The target is an ester cyclase, with this sequence: MLRGYLACGDAGTLDDLGTWLHDDVVVHPSGGGPPYSGVPEAALTWAEAHEGLGSLRHEVHDVVAQRLPDGDDRVVARVRVSGTHDGAFLGLDPTGRPLAVDQGLFARVSQGRITELWEITDTGQALQQLGVVGVDQPLTPGPRPAGQPEPSEPVESPAATPTEPPDL

The starting nanobody, numbered sequentially along its chain: QVQLQESGGGSVQAGGSLRLSCVASGSDISFYTMDWYRQAPGKQRELVAGILRRGSTVYGDFVKGRFTISRDNAKNTVYLQMDSLKPEDTAVYYCAAKGYDRGGILLTYWGHGTQVTVSS

A model of the two together, with the target as the first chain:
């Protein structure tokens, strides 16, 4: 389910997102922005990500699924998001730098379509990789306790586009 | 700070056409994704169309080829051509500009809206 959705978005076949997303899907973007709903807003968000990141790719690493009492599924995935910063992204003009970050996706699925999606992306590490946070001096890693395995430490930044008009 | 002013709304009979314009001031729209949203009374707002900085477009499912978004960065203006209008297209239409600030925070600037009324 999540693999198909992410593959669709990465391929830029955004007319096909309705195969994976319910018409009334609610997406909770990373960074605490307001949720958005519907397939067209999801398509817009994917299109914005592709404008900012060349070779955009979501690699699914871990998936946990749970059948809920009402017959829906909860699907959780650890995802690595990668690309090249070749367009405007996160308020930055293109740097040409590679980007690779971790993302957590939490989905509710009903009858084969995502009805609600929570995105948790490490945008702080994205900004560090692009030379923004700690722009003068990235932190030098401190001494690691002996015997600990070296983690894979990507920084994530999928599209997060909160769009909410003010009430008039 | 960008300010957005919509125009071109009004009343039209079903099957008719309208062209909405949104003129921006205070900033150059070339830095923004530009969108049209609509909201009918008692309904949630919905995306009508978006046009990205490089010209890619996205449309709401209800559009079905009837509307066309375009942008003219030299005139600092975004357009929505609406053809084959239906009574269910009746709503207030809002222009929006989306872009990041220097802190990486996505900001949305809204126009005041223009009423579109389609009578059967």

All structures and binding effects here are computed predictions that experiments would need to confirm.

Problem: The first variant makes Arg53Thr and Tyr59Trp in the binder's CDR2 loop and Thr108Ser in CDR3. Arg53 hydrogen-bonds through its backbone to target Glu51, Tyr59 grazes target Pro40, and Thr108 has no lasting contact. Is this variant worse at binding than its parent sequence, the starting nanobody?

Solution: Yes, it is predicted to be worse, so the parent stays. Binder Thr53 and Ser56 add hydrogen bonds to target Glu51, but the pose shifts, separating binder Lys98 from target Glu48 and binder Tyr100 from target Gly91. No single mutation can be blamed.

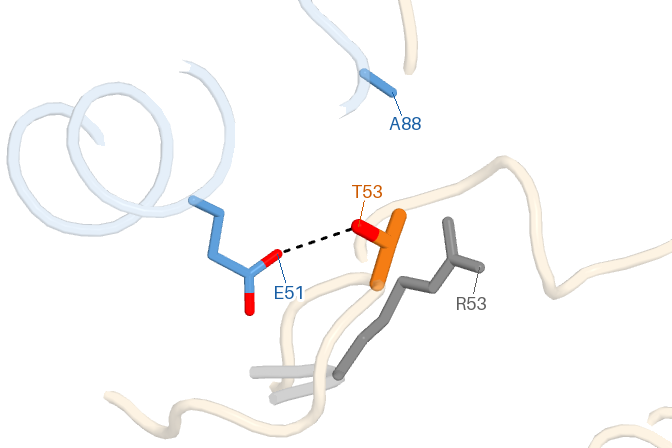
Arg53Thr near target Glu51 and Ala88, with the old side chain gray, the new one orange and target residues blue. In every panel, a dashed line is a polar contact in that particular model; some don't hold up in repeat predictions, and the text doesn't count them.

Problem: In CDR3, Lys98 forms a salt bridge with target Glu48, and Asp101 brushes target Gly91. Should a variant with Lys98Arg and Asp101Glu bind worse than the parent sequence?

Solution: No, it is expected to bind about the same, and is not kept. Arg98 preserves the salt bridge, while Glu101 just reaches target Pro149. Both mutations conserve charge, which probably explains the tie.

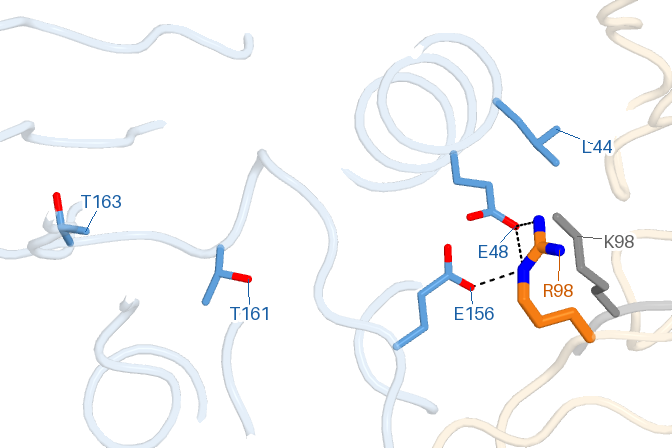
Lys98Arg with target residues including Leu44 and Glu48.

Problem: The ring of CDR3's Tyr100 rests against Leu90 and Gly91 in a target loop. What does Tyr100Glu do to binding strength?

Solution: Predicted strength is essentially unaffected, and the parent stays. Glu100 still lies against target Leu90 and hydrogen-bonds to its backbone, perhaps offsetting the loss of binder Lys98's salt bridge. An aromatic ring seems optional here.

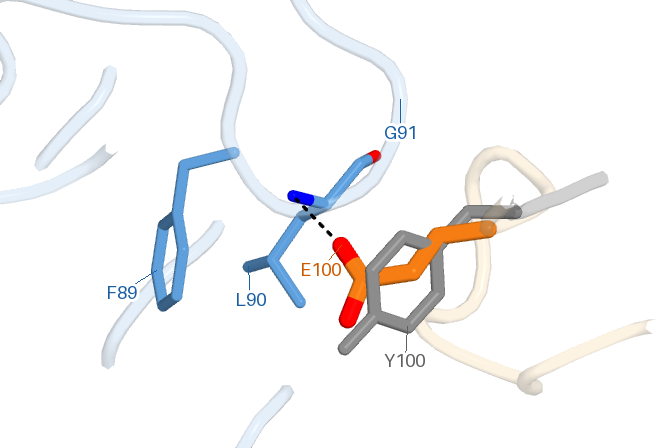
Tyr100Glu beside target Phe89, Leu90 and Gly91, with the old binder laid onto the new pose.

Problem: Leu52 in CDR2 nestles among Leu44, Ala47, Glu48 and Glu51 on a target helix, while binder Tyr100 meets target Leu90 and Gly91. Where does Leu52Lys with Tyr100Phe stand relative to the parent sequence?

Solution: Far behind in predicted binding, so it is dropped. No reliable pose emerges to show its contacts. Lysine might look suited to the nearby glutamates, but burying its charge against leucine and alanine is plausibly costly. The hydroxyl lost at binder position 100 could also matter.

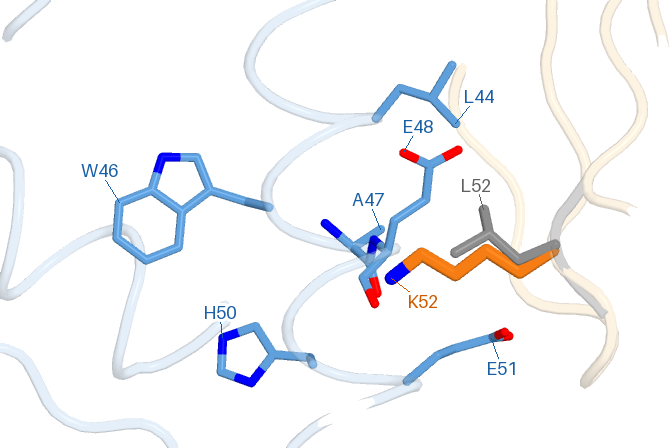
Leu52Lys laid onto the parent's pose, near target Leu44, Ala47, Glu48 and Glu51.

Problem: This variant combines Asp35Phe in CDR1 with Asp101Thr and Leu106Phe in CDR3. Asp35 lightly touches target Leu44, Asp101 skims target Gly91, and Leu106 has no steady partner. Is it worse at binding than the parent sequence?

Solution: Yes, far worse by prediction, and it is discarded. The binder cannot be placed with confidence, and the slight original contacts don't explain why. Bulky rings might crowd the interface or reshape the binder's loops.

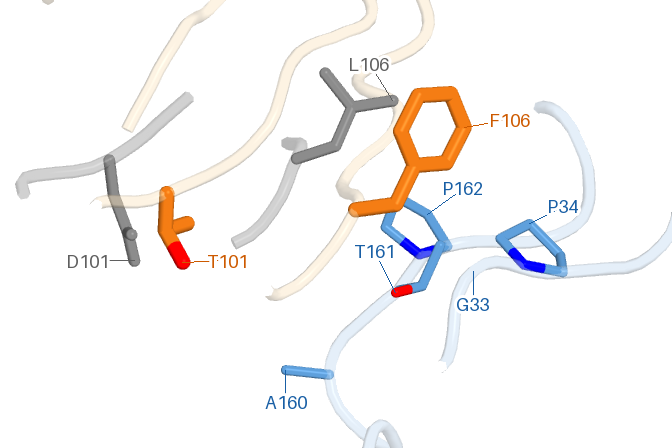
Leu106Phe and Asp101Thr with target Gly33, Pro34 and Ala160 to Pro162.

Problem: Thr33 in CDR1 hydrogen-bonds to target Glu48, Gly55 in CDR2 grazes target Glu51, and Tyr100 in CDR3 covers target Leu90 and Gly91. Should Thr33Lys, Gly55Asn and Tyr100Trp together weaken binding?

Solution: Yes, computed binding is far worse, and the parent stays. Without a trustworthy pose, the cause is uncertain. All three side chains grow, and a long lysine may not fit where threonine made a close hydrogen bond.

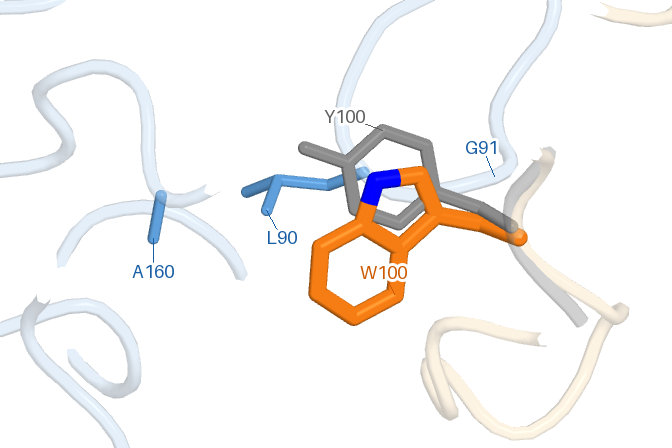
Tyr100Trp laid onto the parent's pose, near target Leu90, Gly91 and Ala160.

Problem: Tyr59 in CDR2 makes only glancing contact with target Pro40. What is the impact of Tyr59Leu on binding strength?

Solution: Modelled strength is about the same, so tyrosine stays. Leu59 touches target Pro40 just as lightly. The pose shifts and binder Lys98 loses its salt bridge to target Glu48, suggesting that this pairing is dispensable.

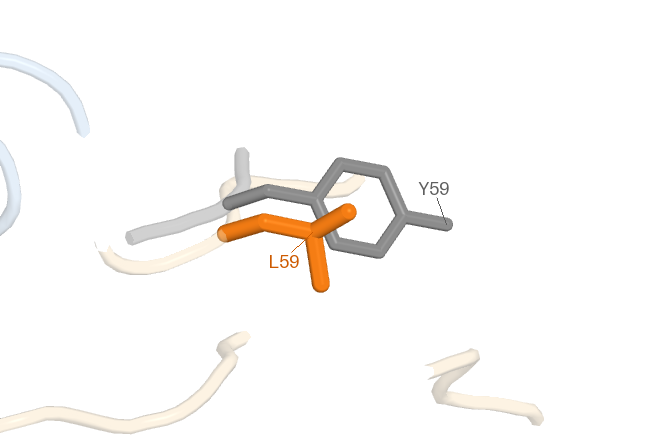
Tyr59Leu, with no target residue close enough to draw.

Problem: This CDR3 variant carries Lys98Arg, Tyr100His and Asp101Glu. The old residues respectively pair with target Glu48, lean on target Leu90 and Gly91, and brush target Gly91. Where does it stand against the parent sequence?

Solution: Ahead in predicted binding, and it becomes the parent. Arg98 keeps the salt bridge, His100 rests on target Leu90, and Glu101 stays peripheral. Binder Arg102 now settles against target Leu92. The other two mutations were neutral as a pair, so histidine appears to make the difference in their company, perhaps because its smaller ring lets the loop reseat.

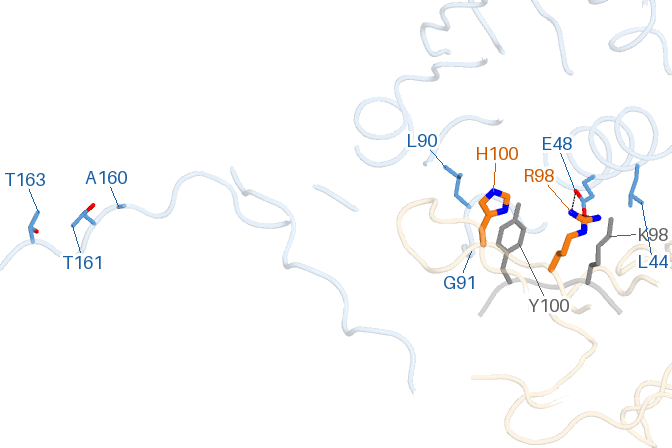
Lys98Arg and Tyr100His near target Leu44, Glu48, Leu90 and Gly91.

Problem: In CDR2, Arg53 now lies against target Ala88 and Gly55 skims target Glu51, while CDR3's Tyr109 has no stable contact. Is a variant with Arg53Ser, Gly55Ala and Tyr109Ile worse at binding than the parent sequence?

Solution: Yes, it is predicted to be far worse, and is dropped. Ser53 hydrogen-bonds to target Glu51, but binder Arg54 loses its bond to the backbone of target Asp86, and binder Arg102 leaves target Leu92. Glycine permits turns that alanine resists, so altered loop shape is one possible cause.

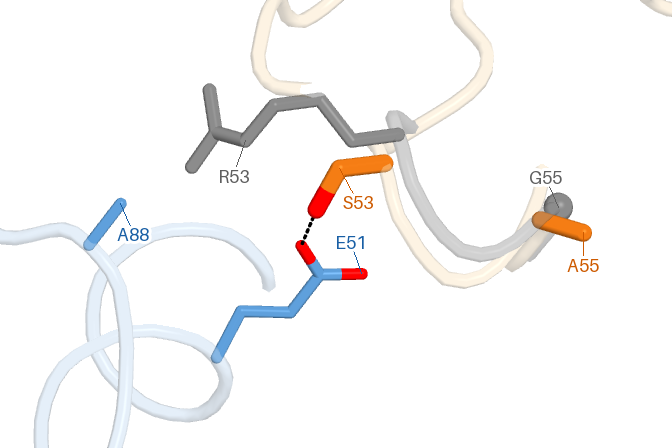
Arg53Ser and Gly55Ala beside target Glu51 and Ala88.

Problem: Val58 in CDR2 sits on a nonpolar patch of target Pro40, Ala43 and Leu44. In CDR3, Gly104 grazes target Leu90 and Tyr109 has no steady partner. Should Val58Arg, Gly104Arg and Tyr109Asn bind worse than the parent sequence?

Solution: Yes, the expected loss is large, so the parent stays. Arg58 gives up target Pro40, reaching target Leu14 and forming a salt bridge with target Asp15. Arg104 and Asn109 gain nothing, and binder Arg102 slips off target Leu92. The bridge may not repay putting a charge on that patch.

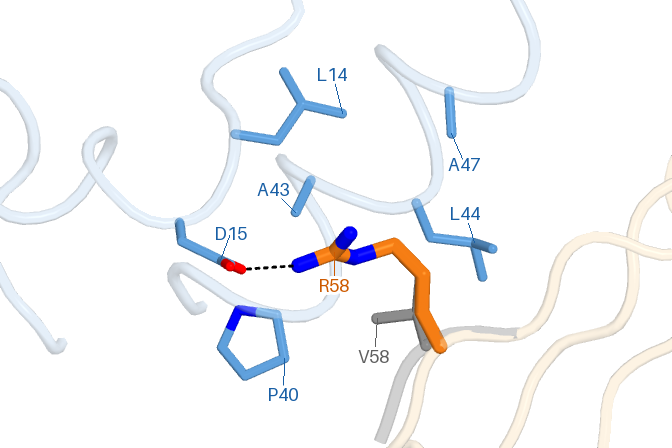
Val58Arg among target Leu14, Asp15, Pro40, Ala43 and Leu44.

Problem: Val58Arg now comes with Gly104Gln, replacing the same valine on the target's nonpolar patch and the same glycine near target Leu90. How does binding strength respond?

Solution: Predicted strength falls sharply, and the variant is discarded. Arg58 again bridges to target Asp15 and loses target Pro40, while Gln104 makes no lasting contact. Losing the compact valine is a likely cause, but both Arg58 variants also replace binder Gly104, whose flexibility could matter.

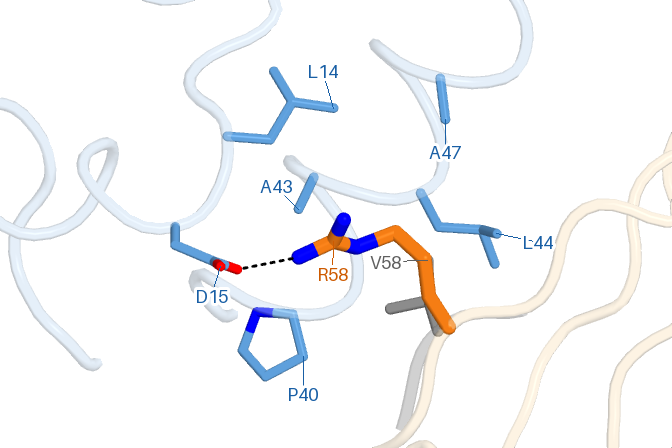
Val58Arg with target Asp15, Pro40, Ala43 and Leu44.

Problem: Asp35 in CDR1 just reaches target Leu44, and Leu52 in CDR2 spans target Leu44, Ala47, Glu48 and Glu51. Where does Asp35Glu with Leu52Ile stand relative to the parent sequence?

Solution: Level in predicted binding, so neither is kept. Ile52 retains only target Ala47 and Glu51, and binder Arg102 loses target Leu92. However, binder Glu35 and Thr33 now cover target Leu44, which may compensate.

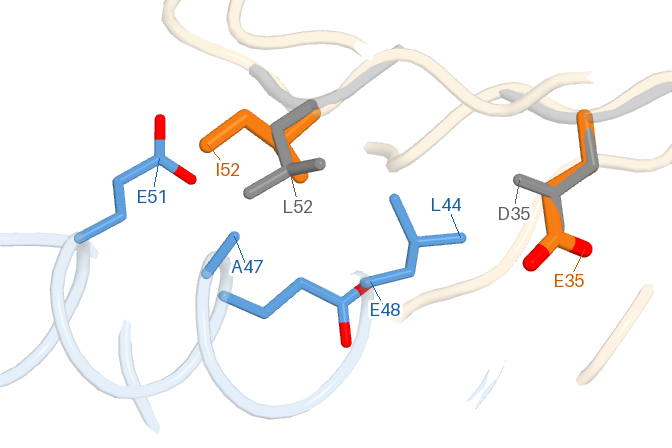
Leu52Ile and Asp35Glu by target Leu44, Ala47, Glu48 and Glu51, with the old binder laid onto the new pose.

Problem: Asp28 in CDR1 has no consistent contact with the target. Is the Asp28Ser variant worse at binding than the parent sequence?

Solution: No, they are predicted to be comparable, and the parent stays. Serine finds no partner either, so this charge probably matters little to the interface.

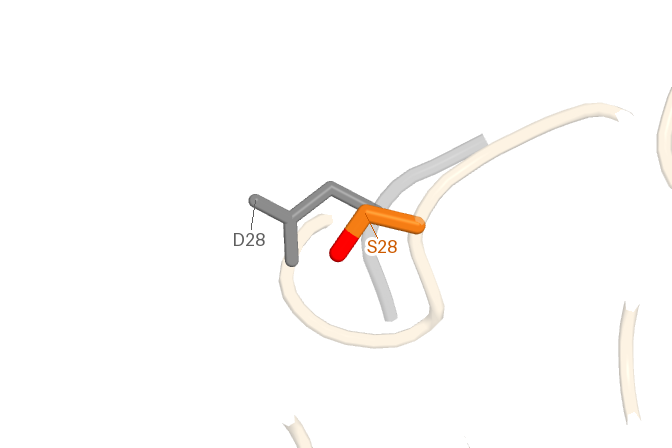
Asp28Ser, with no target residue near enough to show.

Problem: This CDR2 variant carries Arg53Gln, Arg54Lys and Ser56Thr. Arg53 rests on target Ala88, Arg54 hydrogen-bonds to target Glu51 and Asp86, and Ser56 has no steady contact. Should it bind worse than the parent sequence?

Solution: No, it is expected to bind better, and all three mutations carry forward. Lys54 preserves the old bonds, and Gln53's backbone bonds to target Glu51. Thr56 presses against that glutamate and bonds to it through both backbone and hydroxyl. This fuller grip plausibly helps, although the first variant added bonds there and still fell behind.

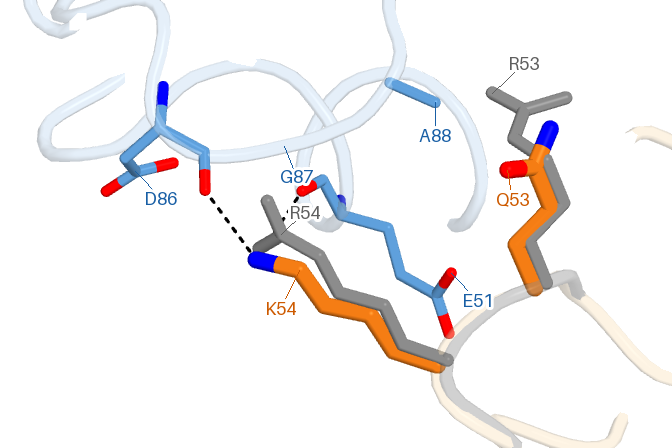
Arg54Lys and Arg53Gln near target Glu51 and Asp86 to Ala88, with the old binder laid onto the new pose.

Problem: Ile105 in CDR3 only brushes target Gly31 and Ser157. What does Ile105Arg do to binding strength?

Solution: Computed strength increases, making this the parent sequence. Arg105 has no stable target contact, but the pose shifts and binder Gly104 forms a backbone-to-backbone hydrogen bond with target Leu90, while binder Thr33 loses its packing against target Glu48. The benefit seems indirect: arginine may suit an exposed position better and let the loop settle.

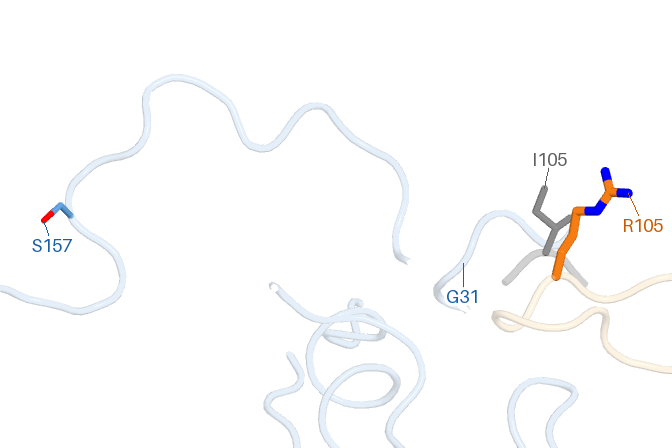
Ile105Arg with target Gly31 and Ser157.

Problem: In CDR3, Arg98 lies on target Leu44 and pairs with target Glu48, while Gly99 has no lasting contact. Where does Arg98Lys with Gly99Ile stand against the parent sequence?

Solution: Ahead in predicted binding, and both are kept. In the shifted pose, Lys98 forms its salt bridge with target Glu41 instead. Ile99 has no steady partner but may stiffen the loop. Their contributions cannot be separated.

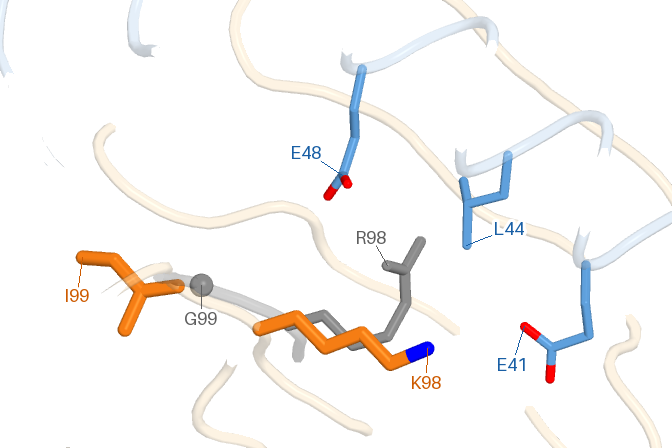
Arg98Lys and Gly99Ile near target Glu41, Leu44 and Glu48.

That variant is the best overall, with a confidently modelled interface and predicted binding far better than the start: QVQLQESGGGSVQAGGSLRLSCVASGSDISFYTMDWYRQAPGKQRELVAGILQKGTTVYGDFVKGRFTISRDNAKNTVYLQMDSLKPEDTAVYYCAAKIHERGGRLLTYWGHGTQVTVSS

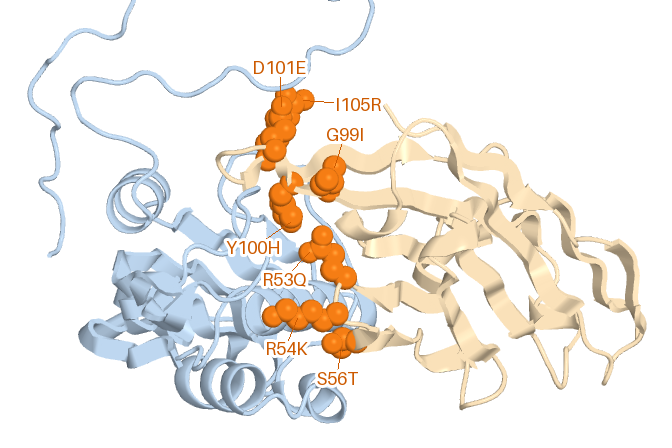
The final complex, with the target pale blue, the binder pale orange and side chains that differ from the start as orange spheres.

The predictions favor a binder that covers the target helix around Leu44 with nonpolar side chains, here binder Leu47, Leu52 and Val58, and gives the surrounding glutamates polar partners. Target Glu41 takes a hydrogen bond from binder Tyr37 and a salt bridge from binder Lys98. Target Glu48 bonds to binder Thr33 and His100, and target Glu51 to the CDR2 backbone and the hydroxyl of binder Thr56.

They also favor contact with the neighboring target loop. In the final design, binder Lys54 bonds to the backbone of target Asp86, binder Gly103 pairs backbones with target Leu90, and binder Arg102 lies on target Leu92. Arginine is preferred to isoleucine at binder position 105, even without a direct partner.

The predictions argue against long, positive side chains at binder positions 33, 52 and 58, however acidic the surroundings, and against replacing binder Gly55, Gly104 or Tyr109 or putting phenylalanine at binder positions 35 and 106. Each of these warnings is tentative, because those mutations came in combination with others.